The target was a DUF4262 domain-containing protein from Pseudonocardiaceae.

Target sequence: MCRHCDHPDAREDHERFLREQIKDNGWVVVGIDGDRLYPPWAYTVGLTELGRPELVVTGMDAPQSVLLLNSVAAHFVHAEPSRPGEQVRLRDGPLIEFVELEQPSAHLFKAWEFYEHELRALQIVHADERGRWPWNPAFRGGRGGQPVLGMRAD

Starting minibinder sequence: MITREEFLEVFREVLEEMPLSEPREHQFNFIYSALEKIAEENPDEESFSAEDFEEFERRSGANYIVEELKELFEKLSEAGGNALEILKEFFQ

In silico complex, binder last:
């Protein structure tokens, strides 16, 4: 019995795991480690089923990303979702601005597998400790490191 | 100097010829989309300039990779027939 072969059952098991997480918790967070070409990032899967855009954060380590995404997702579920360009000061968290992703299918691959053309996404763009944004050259003292996956709303 | 269109075309060829992991495809799409938009907004220029890479940095928040992209652009401009292999190695 080849349990370790790459075949459709292994993919179905992974998809079933994600569906169970969504069923139990409303959504699940998918995290991607950083490397030479880009910083770490993460996104939700499941908010689409609740009529809300998926959420994305870049340039934030995994523990903080999970906390931020879960906090904002819970707010989106229980209240009116924030709009692109809206700035929010999170209690005990960073100042954030929402940016709509222009092409979610190019980035949110697990969410695309579930929702395809229904998929919409907002990036949670966060300011640094001094209140500067990634589009400011002084962001993080000039170190940058928060890719922005869409254009700011005016 | 390689033109913006030639540079972006080599990027598209990478996707056709090289399976990328999801993180690499994400990064590829991020870079490609940002540079493509800058090119569309400045259609009279043939090559990416220093100003274009400064605009890329400003819009994308990706200053961490700008010098590597500049070097890649120069290598592709000098490479002639090796452009695709140079770009594949960049995303390896």
């Amino acid at each position: 019995m080849c349990r370790h072969c790459d075949h459709p059952d292994a993919r179905e098991d992974h998809e079933r795991f994600l569906r169970e997480q969504i069923k139990d918790n409303g959504w699940v967070v998918v995290g991607i480690d950083g490397d030479r070409l880009y910083p770490p990032w993460a996104y939700t899967v499941g908010l689409t089923e609740l009529g809300r855009p998926e959420l994305v954060v870049t340039g934030m380590d995994a523990p903080q990303s999970v906390l931020l995404l879960n906090s904002v997702a819970a707010h989106f579920v229980h209240a009116e979702p924030s709009r692109p360009g809206e700035q929010v000061r999170l209690r005990d968290g960073p100042l954030i601005e929402f940016v709509e992703l222009e092409q979610p299918s190019a980035h949110l691959f697990k969410a695309w597998e579930f929702y395809e053309h229904e998929l919409r996404a907002l990036q949670i763009v966060h300011a640094d400790e001094r209140g500067r944004w990634p589009w400011n050259p002084a962001f993080r003292g000039g170190r940058g490191g928060q890719p922005v996956l869409g254009m700011r709303a005016d | 100097m390689i033109t913006r269109e030639e540079f972006l075309e080599v990027f598209r060829e990478v996707l056709e010829e090289m399976p990328l992991s999801e993180p690499r495809e994400h990064q590829f799409n991020f870079i490609y989309s940002a540079l493509e938009k800058i090119a569309e907004e400045n259609p009279d220029e043939e090559s990416f300039s220093a100003e274009d890479f400064e605009e890329f940095e400003r819009r994308s928040g990706a200053n961490y990779i700008v010098e590597e992209l500049k070097e890649l652009f120069e290598k592709l401009s000098e490479a002639g027939g090796n452009a695709l292999e140079i770009l594949k190695e960049f995303f390896q």

Every structure and outcome described here came from a model's prediction, and none was measured in an experiment.

The first mutant, F30I, had about the same predicted binding as the starting design, which remained the reference, the best design so far. In the binder's second helix, Phe30 had rested against target Pro147 and Leu149, and isoleucine reached the same residues. Binder Pro23 and Asn63 lost their contacts at no clear cost. This nonpolar patch apparently accepted an aliphatic side chain about as readily as a phenyl ring.

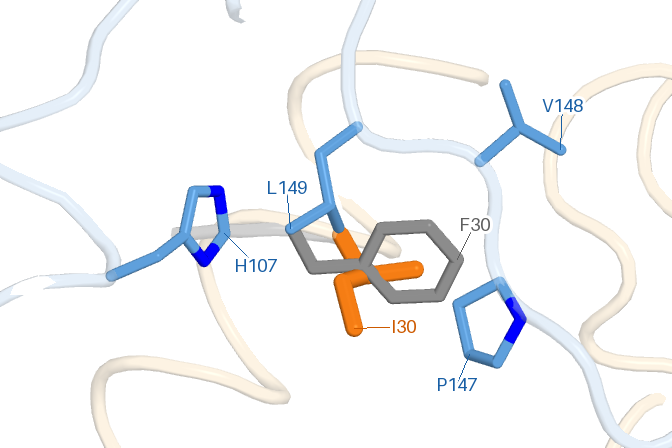
F30I beside target Pro147 and Leu149, with the old side chain gray, the new one orange and target residues blue. Throughout, dashed lines are the polar contacts of just the one model drawn; the text goes by what most predictions agree on, which may be fewer bonds.

For F30W, computed binding was weaker, and the reference stood. Tryptophan kept the contacts with target Pro147 and Leu149 and added Tyr38, while binder Glu25 gained a salt bridge to target Arg3. However, binder Tyr64 came away from Pro147. The larger ring may have crowded its neighbor in this setting.

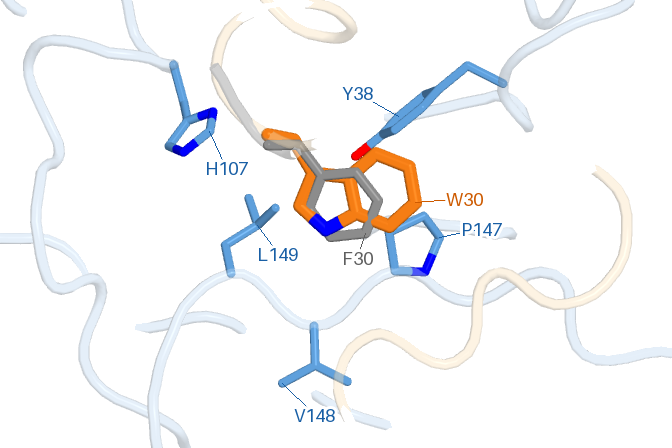
F30W with target Tyr38, Pro147 and Leu149.

F30K/R58K/E68D/G81E sharply reduced predicted affinity and was discarded. The mutant could not be placed reliably on the target. Lys30 put a charge where a ring had met nonpolar residues, and Asp68 shortened the side chain that had paired with target Arg36. Binder Arg58 had been marginal to the interface and Gly81 outside it. Burying a charge was a plausible cause, but was not tested alone.

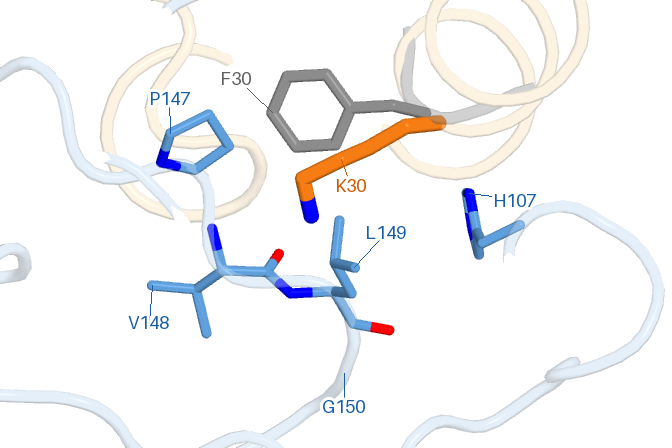
F30K, overlaid on the reference pose, near target Pro147 and Leu149.

Following H26G, the complex showed greatly impaired predicted binding, and the reference was kept. His26, in the second helix, had nestled among target Trp41, His107 and Leu149 and hydrogen-bonded to His107. With glycine, no dependable binding arrangement emerged. The starting design seemed to rely on that ring, and glycine's flexibility may also have loosened the helix.

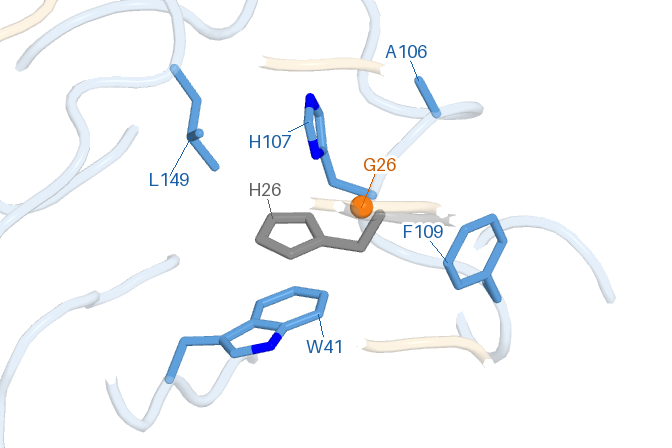
H26G with target Trp41, His107 and Leu149.

E25A/F30W/S60M moved predicted affinity upward and became the reference. Ala25 still touched target Phe109, and Met60, in the third helix, preserved the main-chain hydrogen bond to target Val148. Trp30 lay against target Tyr38, Pro147 and Leu149, now also hydrogen-bonding to the Val148 backbone, as an indole can and a phenyl ring cannot. The backbone of binder Arg59 gained a bond to target Trp135, while that of Phe90 lost one to Arg36. Since F30W alone had fared worse, its companions may have helped seat the ring, although their separate roles were unresolved.

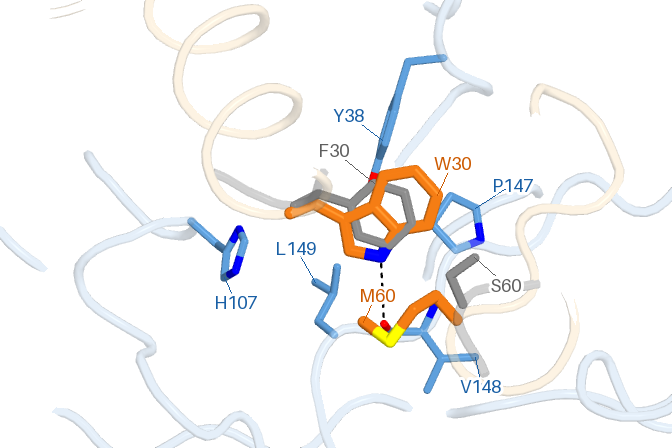
F30W and S60M near target Tyr38, Pro147, Val148 and Leu149.

Relative to this reference, Q27L improved modelled binding and was carried forward. Gln27, in the second helix, had touched target Leu37 and Tyr38 and hydrogen-bonded to the Leu37 backbone. Leucine gave up the bond but kept both neighbors, and binder Phe90 regained its backbone bond to target Arg36. A hydrogen bond at an interface often merely replaces one with water, so matching these greasy side chains with leucine was probably worth more.

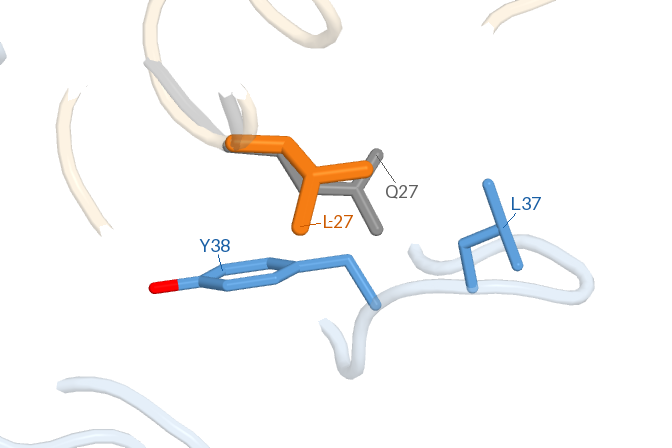
Q27L with target Leu37 and Tyr38.

Computed binding for K37N was essentially unaltered, and it was not adopted. Binder Lys37, farther along the second helix, had formed a salt bridge with target Glu102. Asparagine made a hydrogen bond to the same residue, and binder Tyr64 picked up target Gly144. A neutral polar partner appeared sufficient for Glu102.

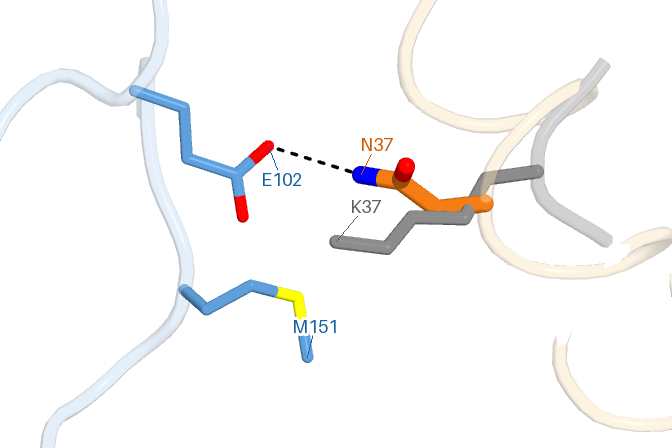
K37N with target Glu102 and Met151.

N29A/K37R/R59L weakened predicted affinity and was set aside. Binder Asn29 had sat against target Ala106 and hydrogen-bonded to its backbone, whereas alanine only grazed the area. Arg37 maintained the salt bridge to target Glu102 and reached Met151. Leu59 retained its backbone bond to target Trp135 but lost Met151, and binder Phe90 lost its bond to Arg36. The missing asparagine bond was a reasonable suspect, though any of the substitutions could have contributed.

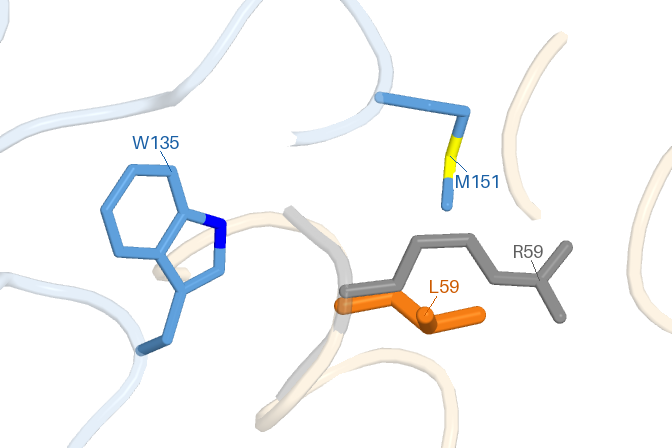
R59L with target Trp135 and Met151.

After E22D/R58P/E68D, predicted binding was severely impaired, leaving the reference in place. No trustworthy complex was obtained. Binder Glu22 had leaned on target Phe109 and paired with Lys110, which the shorter aspartate might have struggled to do. Binder Arg58 and Glu68 had scarcely met the target, but proline lacks the backbone hydrogen that helices use, so Pro58 could have disrupted the third helix.

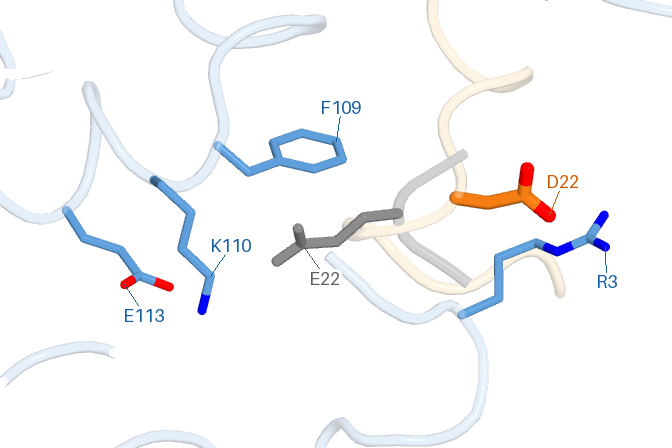
E22D near target Phe109, Lys110 and Glu113.

N29L/N63H/I65N/E89D sent predicted affinity steeply downward and was dropped. Its position on the target was uncertain. The substitutions removed the asparagines that had hydrogen-bonded to the target backbone, Asn29 at Ala106 and the loop residue Asn63 at Gly142. Binder Ile65 had only brushed target Leu37, and Glu89 had bound Arg36 through its main chain. Losing the amides may have mattered, as may making position 65 polar.

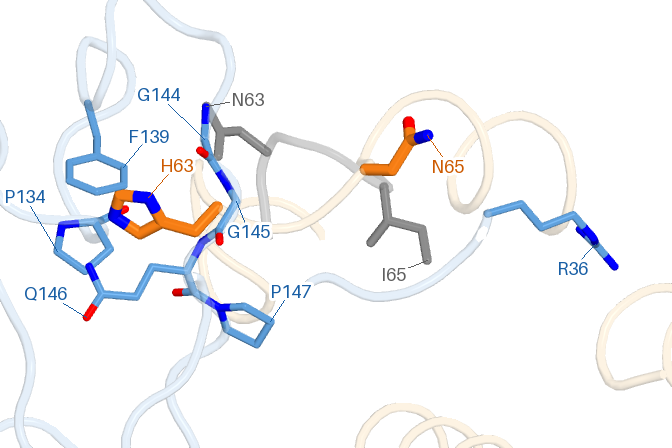
N63H and I65N, overlaid on the reference pose, near target Arg36, Gly144, Gly145 and Pro147.

Against the reference, modelled binding deteriorated greatly with L27I/W30N/Y64L, which was rejected. This mutant also lacked a credible bound structure. Binder Leu27 had covered target Leu37 and Tyr38, and Trp30 had spanned Tyr38, Pro147 and Leu149. The loop residue Tyr64 had touched target Pro39, Gly145 and Pro147 and bonded to the Leu37 backbone. Removing both aromatic rings probably stripped away much of the nonpolar interface, so the effect of isoleucine could not be judged.

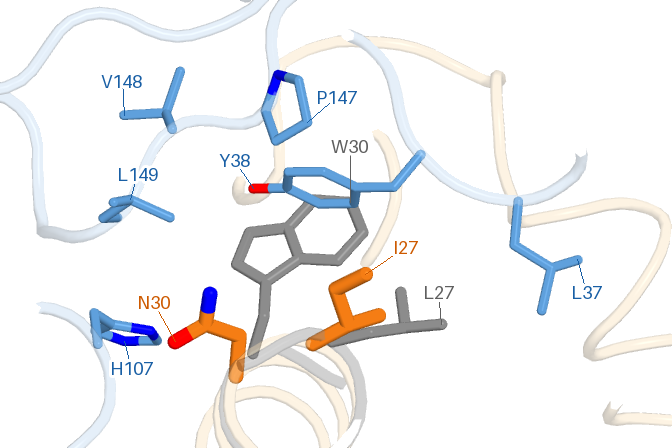
W30N and L27I, overlaid on the reference pose, near target Leu37, Tyr38, Pro147 and Leu149.

The computation gave weaker binding for R24M, so arginine stayed. Early in the second helix, Arg24 had formed a salt bridge with target Asp35 and lain along Leu37, close to the like-charged Arg36. Methionine kept only the Leu37 contact. Binder Glu68 gained a salt bridge to Arg36, but Tyr64 lost its bond to the Leu37 backbone amid other rearrangements. Pairing with Asp35 seemed to outweigh any repulsion from Arg36.

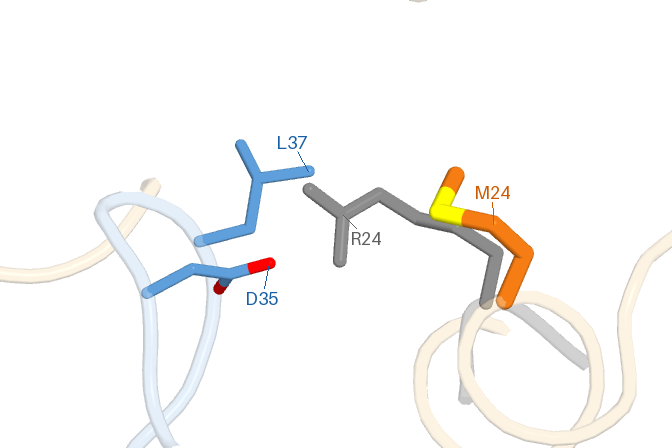
R24M with target Asp35 and Leu37.

E22L/R24G/A25L lowered predicted affinity by a large margin and was not kept. Both leucines touched target Phe109, but Leu22 could not maintain the salt bridge to Lys110. Gly24 lost the salt bridge to target Asp35 and the contact with Leu37. In line with R24M, the extra nonpolar bulk apparently failed to make up for the missing charge pairs.

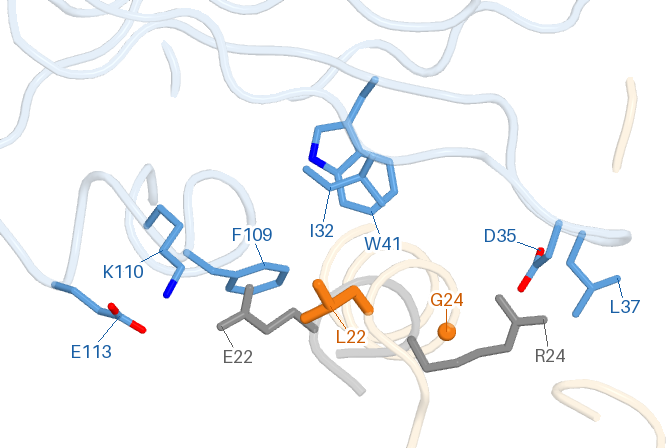
E22L and R24G near target Asp35, Leu37, Phe109 and Lys110.

Following P23A/A25E/H26G/S33I, the complex showed improved predicted binding, and this mutant became the reference. All the substitutions lay in the second helix. Ala23 met target Gly34 and Asp35, where proline had met Ile32. The restored Glu25 paired with target Arg3 while still touching Phe109. Ile33 reached target Glu102 and Gln103, where serine had made no lasting contact. Gly26 gave up the histidine's contacts with target Tyr38, Trp41 and Leu149 but bonded to His107 through its backbone. Binder Glu22 exchanged its Lys110 salt bridge for contact with Ile32, and Met60 gained Leu149.

H26G alone had been very damaging in the starting design, so its effect evidently depended on its surroundings. Trp30 and the new contacts may have held the helix well enough for it to settle differently, but no single substitution could be credited.

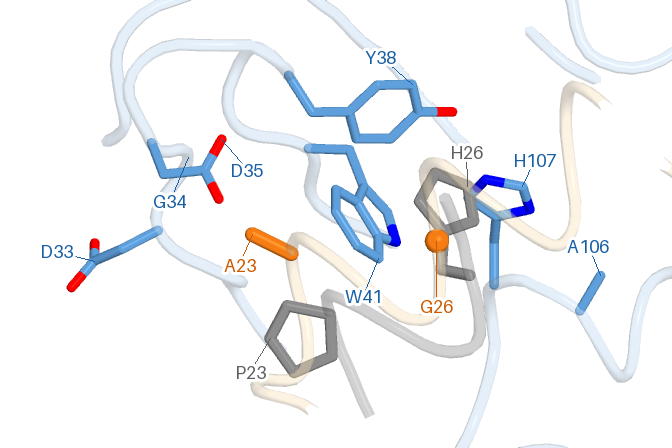
H26G and P23A near target Gly34, Asp35, Trp41 and His107.

With S21D/E22S/E25R/Q92R, predicted affinity turned sharply downward, and the reference held. Asp21, in the loop before the second helix, reached target Phe109, but Ser22 lost Ile32 and only skimmed Phe109. Arg25 abandoned both Phe109 and the salt bridge to target Arg3, plausibly through charge repulsion. At the binder's C-terminus, Arg92 lost the backbone bond to target Arg36. Binder Ala23 and Arg24 also shed contacts, suggesting that the start of the helix had loosened.

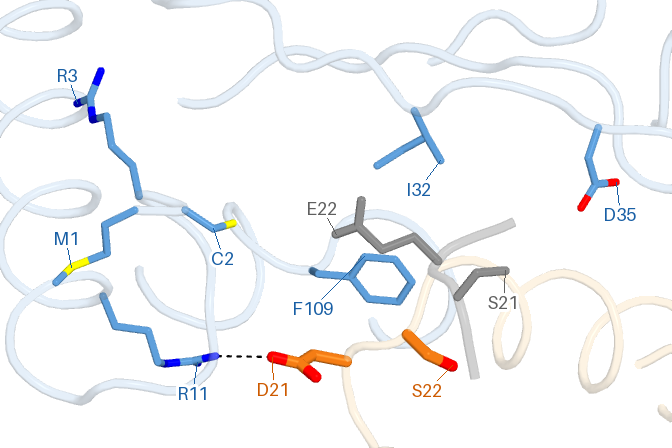
E22S and S21D near target Arg3, Ile32, Asp35 and Phe109.

Compared with the reference, G26S/W30F/R58K worsened modelled binding and was passed over. Ser26 hydrogen-bonded to target Tyr38 and His107 and touched Trp41. Phe30 kept the tryptophan's nonpolar partners but could not bond to the Val148 backbone. Lys58 stayed peripheral, while binder Ala23, Arg59 and Met60 each lost some contact. The missing indole bond or a nudge from serine might have explained the decline, despite the richer contacts at position 26.

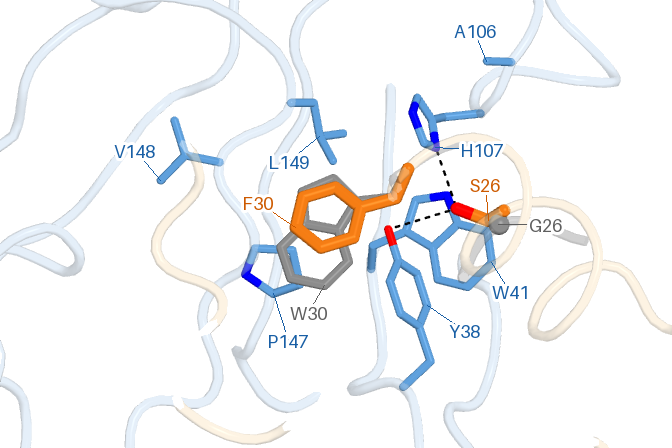
W30F and G26S near target Tyr38, Trp41, His107, Val148 and Leu149.

Computed binding for A23S/L27E/W30F/I33S was far weaker, and the mutant was discarded. Ser23 hydrogen-bonded to target Asp35, but Glu27 lost Leu37 and brought a charge against Tyr38. Phe30 again lacked the bond to target Val148, and Ser33 retained only a glancing contact with Gln103. Binder Arg24 also left Leu37. Replacing nonpolar side chains with polar ones along this helix face probably cost more than the serine bond returned.

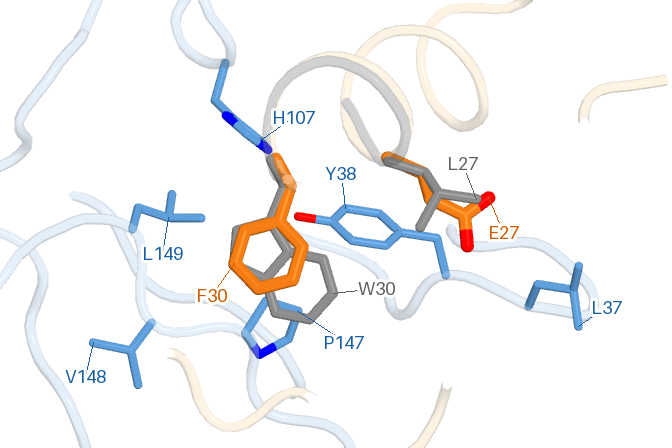
W30F and L27E near target Leu37, Tyr38, Pro147, Val148 and Leu149.

The best design overall was therefore the one reached with P23A/A25E/H26G/S33I. It differed from the start by P23A/H26G/Q27L/F30W/S33I/S60M, and was predicted to bind far better, with a confidently modelled interface.

Final sequence: MITREEFLEVFREVLEEMPLSEAREGLFNWIYIALEKIAEENPDEESFSAEDFEEFERRMGANYIVEELKELFEKLSEAGGNALEILKEFFQ

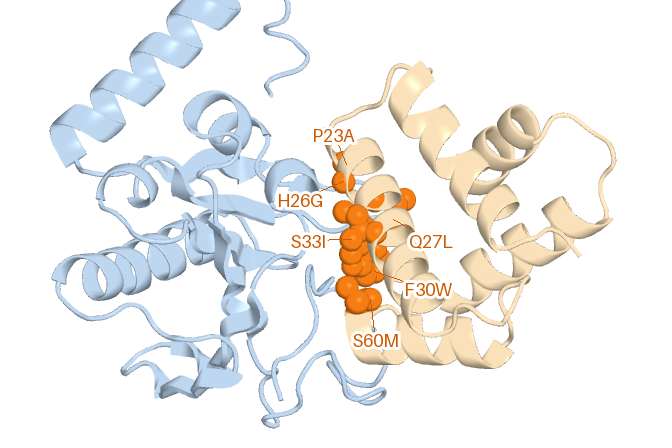
The final complex, with the target pale blue, the binder pale orange and side chains that differ from the start as orange spheres.

The predictions favored a binder whose second helix carried the interface with a nonpolar center. Leucine at position 27 suited target Leu37 and Tyr38. Position 30 called for a sizable nonpolar side chain against target Pro147 and Leu149, with tryptophan favored only in combination, where it also bonded to Val148. Binder Ile33, Met60 and Tyr64 extended this surface, although none was tested alone.

Around that center, the predictions favored arginine at position 24 for target Asp35, while lysine or asparagine at position 37 served target Glu102. Less directly, they supported glutamates at positions 22 and 25 beside target Phe109 and Arg3, and asparagines at positions 29 and 63 for the target backbone. Glycine at position 26 succeeded only alongside other substitutions. The changes to avoid were removing Arg24, stripping His26 from the starting design on its own and, judging from combined mutants, placing charged or small polar residues at positions 27 and 30, a positive charge at 25 or proline within the third helix.